# Designing an antibody against a bacterial RecA/RadA recombinase

How does an antibody grip a surface where acidic side chains lie among small nonpolar groups and exposed backbone? This site on a bacterial RecA/RadA recombinase poses that problem: burying nonpolar atoms is favourable, but polar groups stripped of water need new partners.

Target sequence: MTAVYKQRGDAIDYTPDVDVTAGDVVVQGDLVGIAKLDIAAGELGALAVVGVFDVPKATGVGEAIAAGAKLYWDEVDSQATTSDGSGANKYMGKCILAAGDDDTAVRLRLSP

Starting antibody Fv: VH: EVQLVESGGGLVQPGGSLRLSCAASGFTFSNYWMNWVRQAPGKGLEWVGQIRIEIQRYTTHYAESVKGRFTISRDDSKNSLYLQMNSLKTEDTAVYYCARSQSGKKNPSYWGQGTTVTVSS VL: DIVMTQTPLSLSVTPGQPASISCKSSQSVEVSKVYSRLNWVLQKPGQSPQRLIYEASNRDSGVPDRFSGSGSGTDFTLKISRVEAEDVGVYYCMQDLKLITFGQGTKLEIK

Here is the predicted structure of the unmutated complex.
Amino acid sequence: MTAVYKQRGDAIDYTPDVDVTAGDVVVQGDLVGIAKLDIAAGELGALAVVGVFDVPKATGVGEAIAAGAKLYWDEVDSQATTSDGSGANKYMGKCILAAGDDDTAVRLRLSP
Amino acid sequence: EVQLVESGGGLVQPGGSLRLSCAASGFTFSNYWMNWVRQAPGKGLEWVGQIRIEIQRYTTHYAESVKGRFTISRDDSKNSLYLQMNSLKTEDTAVYYCARSQSGKKNPSYWGQGTTVTVSS
Amino acid sequence: DIVMTQTPLSLSVTPGQPASISCKSSQSVEVSKVYSRLNWVLQKPGQSPQRLIYEASNRDSGVPDRFSGSGSGTDFTLKISRVEAEDVGVYYCMQDLKLITFGQGTKLEIK
Repeated sequence: MTAVYKQRGDAIDYTPDVDVTAGDVVVQGDLVGIAKLDIAAGELGALAVVGVFDVPKATGVGEAIAAGAKLYWDEVDSQATTSDGSGANKYMGKCILAAGDDDTAVRLRLSP
Repeated sequence: EVQLVESGGGLVQPGGSLRLSCAASGFTFSNYWMNWVRQAPGKGLEWVGQIRIEIQRYTTHYAESVKGRFTISRDDSKNSLYLQMNSLKTEDTAVYYCARSQSGKKNPSYWGQGTTVTVSS
Repeated sequence: DIVMTQTPLSLSVTPGQPASISCKSSQSVEVSKVYSRLNWVLQKPGQSPQRLIYEASNRDSGVPDRFSGSGSGTDFTLKISRVEAEDVGVYYCMQDLKLITFGQGTKLEIK
């Protein structure tokens, strides 16, 4: 047996070691997902791995993000960035609506 | 231009409480992470804690020396940062600075003038 | 906690001469060997602190180019190529990888 269809995969099963709050970004190796609901530690929940989300971004001069830009998750500062940090920041999808210098969020199309 | 003005310092007995305020102007306060940093007389700088912004659910972080005793809050509608200090100890005696963290970085980049807290019998 | 250790704690420099301050962290402050969460802060006499350098080597706006930062991992250096009278004060290194911690400070004096 080589491959067996299980599900469409817009969301995946996830059992966290610590409590997860709705809106948390979860990185598992190179896979970036977003919890849409609270998940208690040790309980089975789900992570979205596709979808459109507003995620935090840095503000200030030079922090504007163009539509179509690749986005990476900065776990240290808990925000999206256009820098891959030489592999430290995992790819999470693309910006679908340009964000200005002073915008605190960027609109992400989440993609595995 | 950018201004951070601390207030609320004073003399308090050990075990007492005090609430510090920081009034911000000259920038969009709600877009910046905010810190408290203190300096005991004749000593170096010690970070006290930080509060993030609305999209990050105003999460707070504290130095171990103050965790459980101090609470940081902000009111974006009033451009104000607060520090509630409970169960004060003599080692909390310091000048307390309000400090702004620059774009996506934890480190404070702009500092106020400070307000003095003295914890003494 | 990441402990930051500065040397020397006091430095007396003739005007126009170079100065060098060392900062060591108890743990690496690098992010994936790309950049370091290491900063330098100056507190001039009677003034509030001001950030000089972020990410080990980037000067803040308005900081003269005689200030330079270098280093990686756990070992960092602040250099002043030609010390001027206005450079007097206490210099702190500070990490912001895990919470925030400062070094003890290095007092720079003119002599």

All structures and binding effects here come from computation rather than measurement. Antibody residues carry H: for the heavy chain or L: for the light chain, and target residues have no prefix. Numbering is sequential along each chain. Each candidate is compared with the parent sequence, the best design so far.

## 1. H:p.Arg57His/L:p.Arg37Lys

Does this pair of mutations favour or disfavour binding?

Prediction: It disfavours binding, and the parent sequence stays.

In the parent, H:Arg57 lies against Thr21, hydrogen-bonds to the Ala22 backbone and forms a salt bridge with Asp24, while L:Arg37 pairs with Asp77. Histidine is shorter and mostly neutral, and lysine lacks arginine's branched tip. Either could weaken a charge pair, but the candidate cannot be placed reliably on the target.

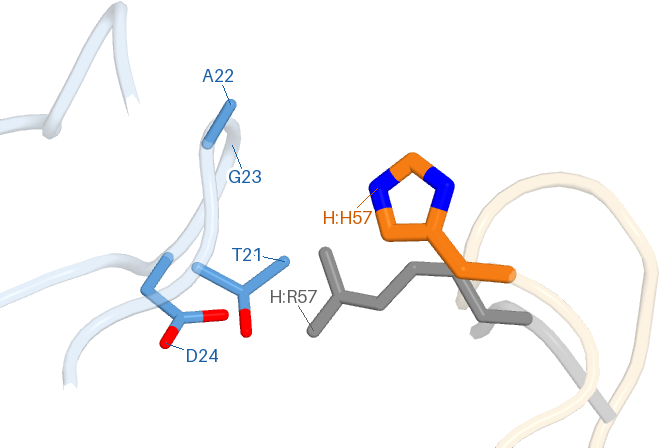
H:p.Arg57His is shown near Thr21, Ala22 and Asp24, with the old side chain gray, the new one orange and target residues blue. Here and below, any dashes link polar atoms that lie close in one sampled model; the description keeps to bonds found in a majority of the models.

## 2. H:p.Trp33Ser/H:p.Ser103Val

A quick check: gain, loss or wash?

Prediction: A large loss, so neither mutation is kept.

H:Trp33 rests against Asp77, and H:Ser103 against Thr59. Serine probably cannot replace the broad indole surface, while valine puts a nonpolar branch where a hydroxyl was. Without a dependable model of the new complex, the two effects remain speculative.

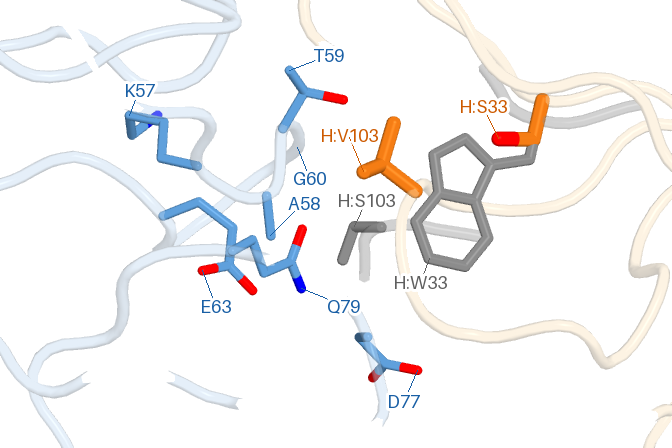
H:p.Trp33Ser/H:p.Ser103Val is overlaid on the parent's pose near Thr59, Asp77 and Gln79.

## 3. H:p.Arg52Asp/L:p.Val34Leu

Does this candidate retain, exceed or fall short of the parent's binding?

Prediction: It falls short and is dropped.

H:Arg52 only grazes Asp77, but an aspartate here could repel that acid. L:Val34 sits against Gly85, where the longer leucine may fit less well. The candidate's own contacts are uncertain.

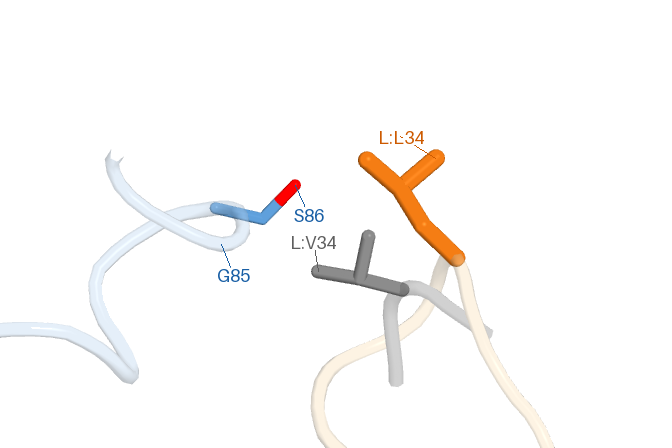
L:p.Val34Leu appears beside Gly85 and Ser86.

## 4. H:p.Trp33Asn/H:p.Lys106Phe

What is the verdict: tighter, looser or the same?

Prediction: Looser, so the parent sequence stands.

Asparagine removes the H:Trp33 ring that covers Asp77. A phenylalanine side chain cannot supply the hydrogen bond that H:Lys106 donates to the Val76 backbone. Both are plausible costs, although no clear binding geometry emerges.

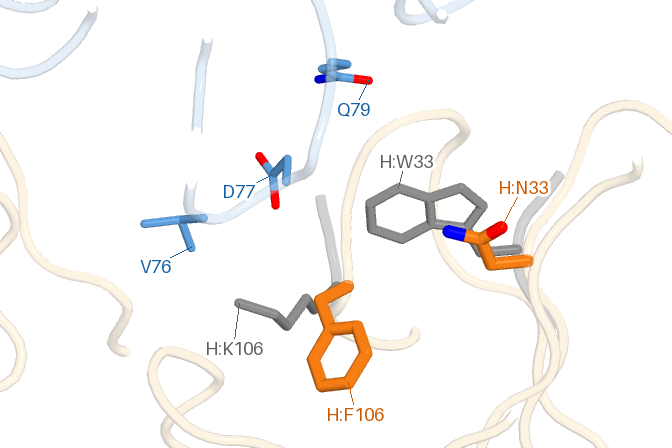
H:p.Trp33Asn/H:p.Lys106Phe is drawn with Val76, Asp77 and Gln79.

## 5. H:p.Gln56Asn/H:p.Ser103Asn

Tighter or looser after these mutations?

Prediction: Looser, and both are discarded.

H:Gln56 leans on Pro56 and hydrogen-bonds to the Ser78 backbone. Asparagine keeps the amide but is one carbon shorter, so it may not reach. H:Asn103 could also alter the fit at Thr59, but the model is too uncertain to tell.

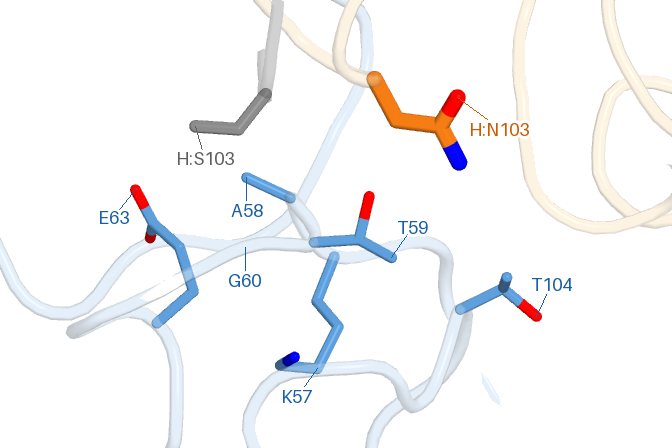
H:p.Ser103Asn is shown near Ala58, Thr59 and Gly60.

## 6. H:p.Ser103Phe/L:p.Val34Thr

Do these mutations favour or disfavour binding?

Prediction: They disfavour it, leaving the parent sequence unchanged.

A rigid ring replaces the small H:Ser103 beside Thr59, and threonine adds polarity where L:Val34 meets Gly85. The ring may be hard to accommodate against the target loop, though there is no trustworthy structure to confirm it.

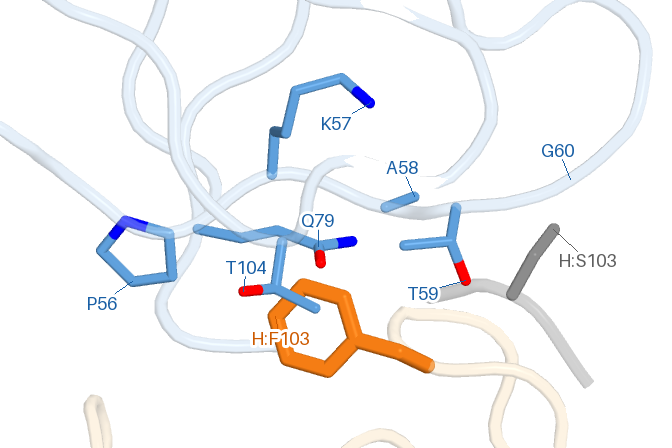
H:p.Ser103Phe appears with Lys57, Thr59 and Gln79.

## 7. H:p.Ser103Tyr/L:p.Tyr35Arg

Is this a gain, a loss or a wash?

Prediction: A large loss, and the candidate is set aside.

Another aromatic residue replaces H:Ser103 next to Thr59, perhaps with the same difficulty. L:Tyr35 only brushes Asp74. Arginine might in principle pair with that acid, but the binding arrangement is unresolved, and either mutation could cause the drop.

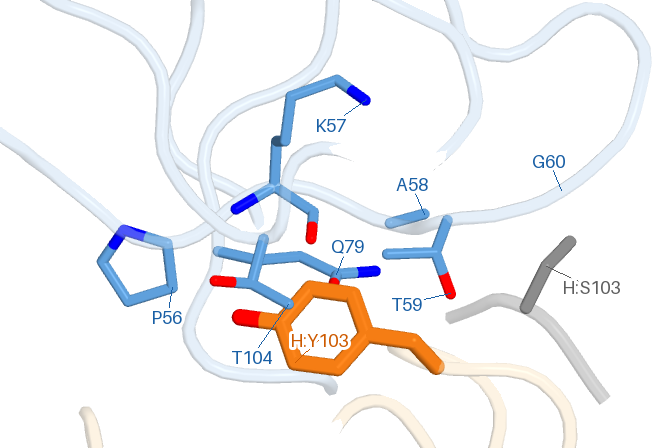
H:p.Ser103Tyr is superimposed on the parent's pose near Lys57, Thr59 and Gln79.

## 8. H:p.Ile53Phe/L:p.Val34Ala

Does binding match, exceed or fall short of the parent's?

Prediction: It exceeds it, and this candidate becomes the parent sequence.

H:Phe53 lies against Thr104, as isoleucine does before the mutation, while L:Ala34 gives up valine's contact with Gly85. The ring may offer a broader packing surface, and alanine may ease crowding. The contacts alone do not explain the gain or assign it to either mutation.

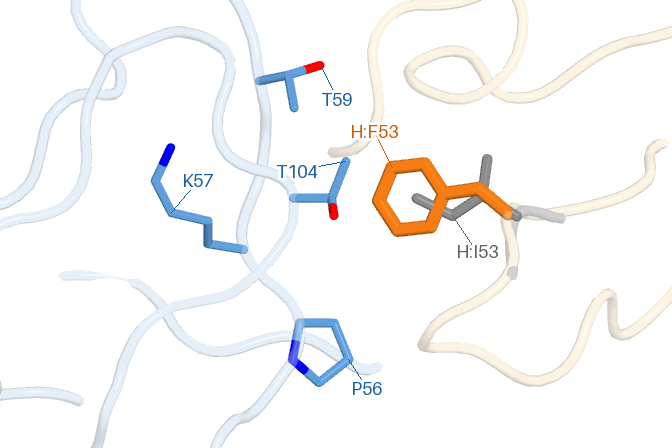
H:p.Ile53Phe is drawn with Pro56, Thr59 and Thr104.

## 9. H:p.Gln56Tyr/H:p.Ser103Arg

Which verdict fits: tighter, looser or the same?

Prediction: About the same, so the parent sequence is retained.

H:Tyr56 preserves glutamine's Pro56 contact and Ser78 backbone bond, but loses a bond to the Asp77 backbone. In this parent, H:Ser103 bonds to the Thr59 backbone. H:Arg103 bonds to Thr59, lies along Thr59 and Gly60, and forms a salt bridge with Asp102, so a large residue can fit here.

Elsewhere, H:Lys105 pairs with Asp77, while H:Asn31 loses its bond to the Asp102 backbone. Lost bonds and the cost of dehydrating charges may offset the additions.

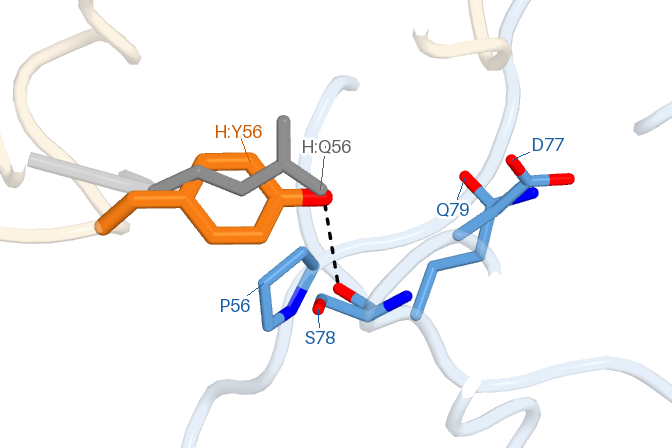
H:p.Gln56Tyr is shown with Pro56, Asp77 and Ser78.

## 10. H:p.Ser103Lys/L:p.Leu97Asp

Does binding become tighter or looser?

Prediction: Much looser, and neither mutation carries forward.

L:Leu97 makes a hydrophobic contact with Val76. Aspartate would bring a charge to that nonpolar spot, close to the target's acids. Lysine may also forfeit the bond from H:Ser103 to the Thr59 backbone. The new contacts cannot be established.

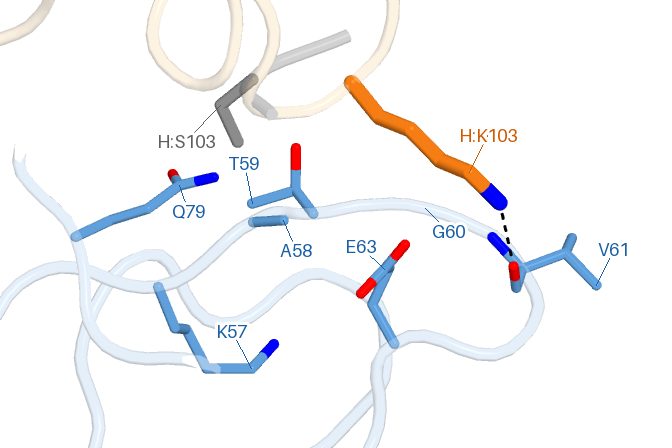
H:p.Ser103Lys appears near Thr59, Gly60 and Glu63.

## 11. H:p.Gly104Thr/L:p.Arg37Asn

Is binding favoured or disfavoured by this pair?

Prediction: Strongly disfavoured, so the parent sequence stays.

Neutral asparagine cannot reproduce the salt bridge from L:Arg37 to Asp77. H:Gly104 skims Ala58, Asp77 and Gln79, where threonine would add bulk and restrict the loop. Either change may matter, as the complex cannot be modelled with confidence.

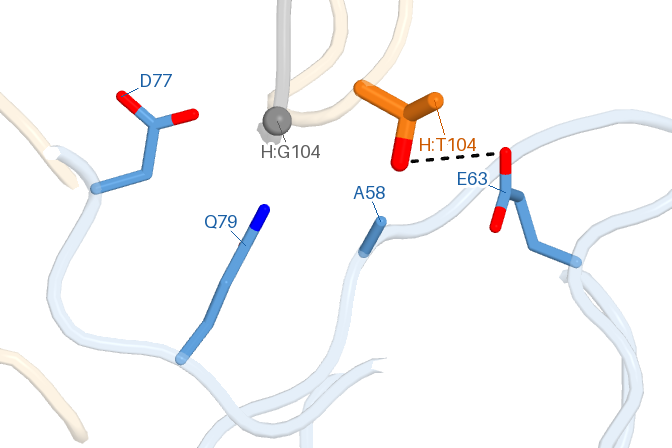
H:p.Gly104Thr is drawn with Ala58, Asp77 and Gln79.

## 12. H:p.Asn31Ser/H:p.Ile55Phe

Gain, loss or wash for this candidate?

Prediction: A gain, and both mutations join the parent sequence.

H:Phe55 keeps isoleucine's contacts with Val55, Pro56 and Ala105 and extends to Asp54. A broad ring plausibly suits this largely nonpolar patch. H:Ser31 preserves asparagine's hydrogen bonds to Thr59 and Asp102, and nestles against those residues instead of Thr104.

Nearby, H:Thr28 gains packing and a hydrogen bond with Asp102, and H:Phe53 reaches Pro56. The two heavy-chain loops seem to settle closer, though neither mutation can take sole credit.

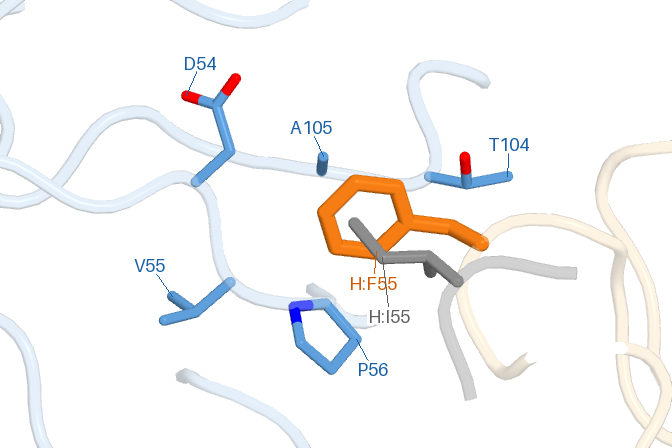
H:p.Ile55Phe is shown with Asp54, Val55, Pro56 and Ala105.

## 13. H:p.Arg52Lys/L:p.Glu30Leu

Does this candidate retain, surpass or trail the parent's binding?

Prediction: It roughly retains it and is not adopted.

H:Lys52 keeps the positive charge but loses arginine's glancing contacts with Asp77 and Ser78. Neither L:Glu30 nor its replacement steadily engages the target. L:Ala34 gains a Ser86 contact, perhaps compensating as H:Phe53 leaves Pro56 and L:Ser32 loses its bond to the Gly85 backbone.

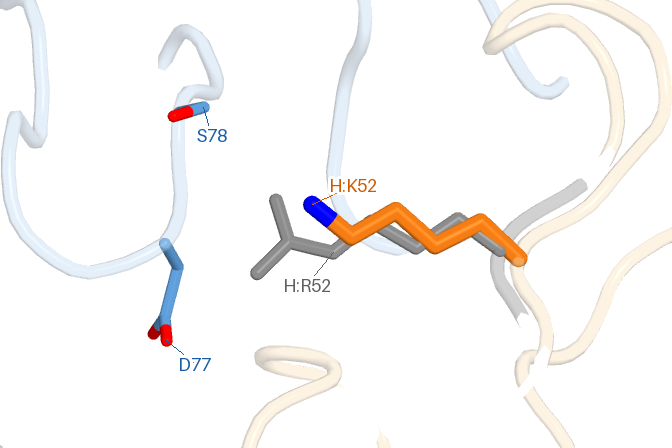
H:p.Arg52Lys appears beside Asp77 and Ser78.

## 14. H:p.Phe53Ile/L:p.Lys33Asn

What is the verdict here: tighter, looser or unchanged?

Prediction: Much looser, so the parent sequence stands.

H:Phe53 spans Pro56 and Thr104, whereas isoleucine reaches only Thr104. H:Gln56 also loses its hold on Pro56 and Ser78, and H:Ser31 its packing against Asp102. Together with candidate 8, this suggests that the ring supports its neighbours. However, L:Asn33 removes a positive charge and a faint Ser86 contact, which may contribute.

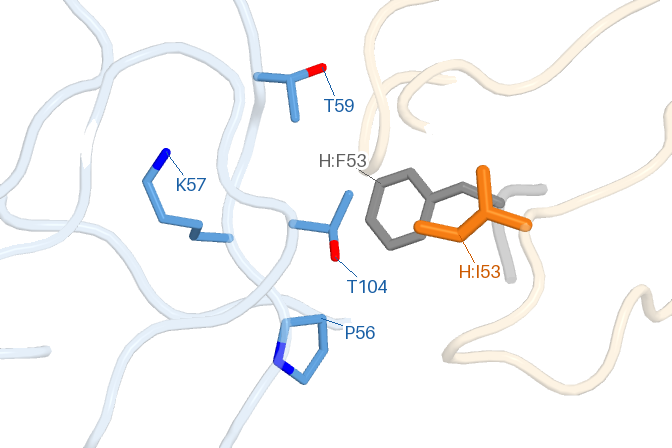
H:p.Phe53Ile is drawn with Pro56, Thr59 and Thr104.

## 15. L:p.Tyr35Lys/L:p.Arg37Leu

Tighter or looser with these light-chain mutations?

Prediction: Much looser, and both are dropped.

Leucine loses both the Asp77 salt bridge and the Val76 packing of L:Arg37. L:Lys35 loses tyrosine's marginal contacts with Asp74 and Gly85. In addition, L:Val31 leaves Val76 and H:Thr28 leaves Asp102. H:Lys106 now pairs with Asp77 without rescuing the candidate, suggesting that the placement of a positive charge matters.

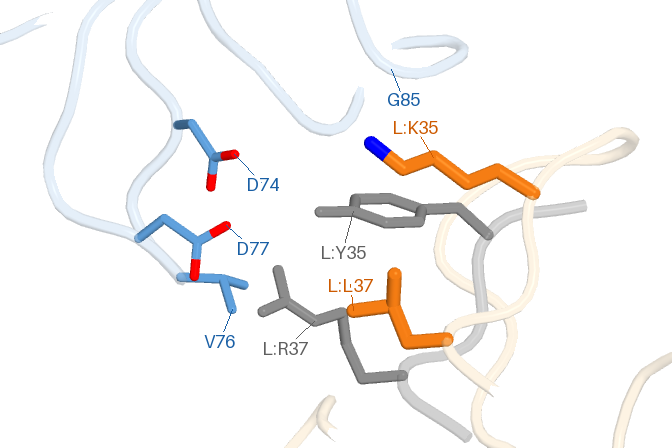
L:p.Tyr35Lys/L:p.Arg37Leu is shown with Asp74, Val76, Asp77 and Gly85.

## 16. H:p.Arg52Gly/H:p.Asn107Gln

Does this combination favour or disfavour binding?

Prediction: It strongly disfavours binding and is not kept.

H:Arg52 only lightly meets Asp77 and Ser78, and H:Asn107 has no stable target contact. The candidate's placement is uncertain, so contacts explain little. Glycine may remove useful charge or loosen the loop, and glutamine may disturb its own loop.

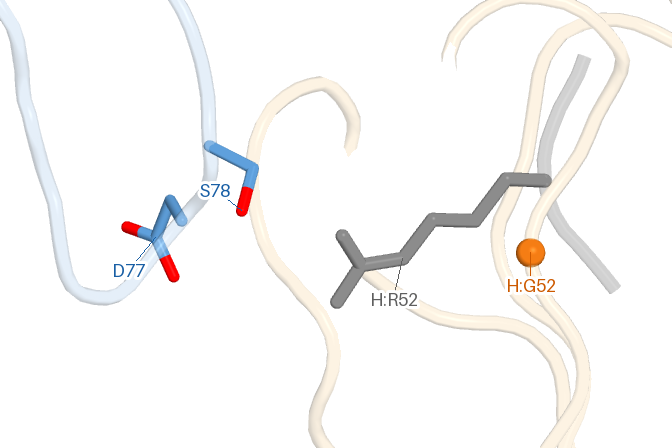
H:p.Arg52Gly appears near Asp77 and Ser78.

## The resulting design and what the target wants

Candidate 12 is the best overall, carrying H:p.Asn31Ser/H:p.Ile53Phe/H:p.Ile55Phe/L:p.Val34Ala. Its predicted binding is far better than the starting design's, with moderate confidence in the modelled interface.

Final sequence: VH: EVQLVESGGGLVQPGGSLRLSCAASGFTFSSYWMNWVRQAPGKGLEWVGQIRFEFQRYTTHYAESVKGRFTISRDDSKNSLYLQMNSLKTEDTAVYYCARSQSGKKNPSYWGQGTTVTVSS VL: DIVMTQTPLSLSVTPGQPASISCKSSQSVEVSKAYSRLNWVLQKPGQSPQRLIYEASNRDSGVPDRFSGSGSGTDFTLKISRVEAEDVGVYYCMQDLKLITFGQGTKLEIK

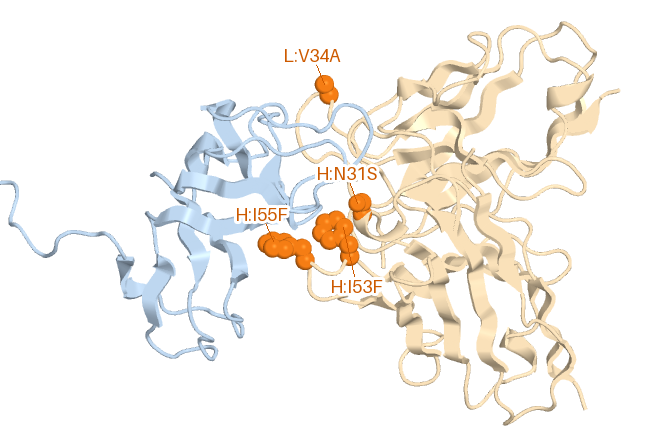
The whole final complex shows the target in pale blue, the antibody in pale orange and the mutated side chains as orange spheres.

The predictions favour aromatic rings at H:Phe53 and H:Phe55, covering the patch around Val55, Pro56, Thr104 and Ala105. Beside them, small polar H:Thr28 and H:Ser31 bond to Asp102, and H:Gln56 has the length to reach the Ser78 backbone. Around Val76 and Asp77, they favour nonpolar L:Val31 and L:Leu97, the broad ring of H:Trp33 and the salt bridge of L:Arg37. A positive residue at H:52 also appears useful.

They argue against replacing L:Arg37, shrinking H:Trp33, or putting acids at H:52 or L:97. No replacement of H:Ser103 accompanies a predicted gain, and only the arginine candidate holds level. Because every candidate carries two mutations, these preferences for individual positions remain inferences.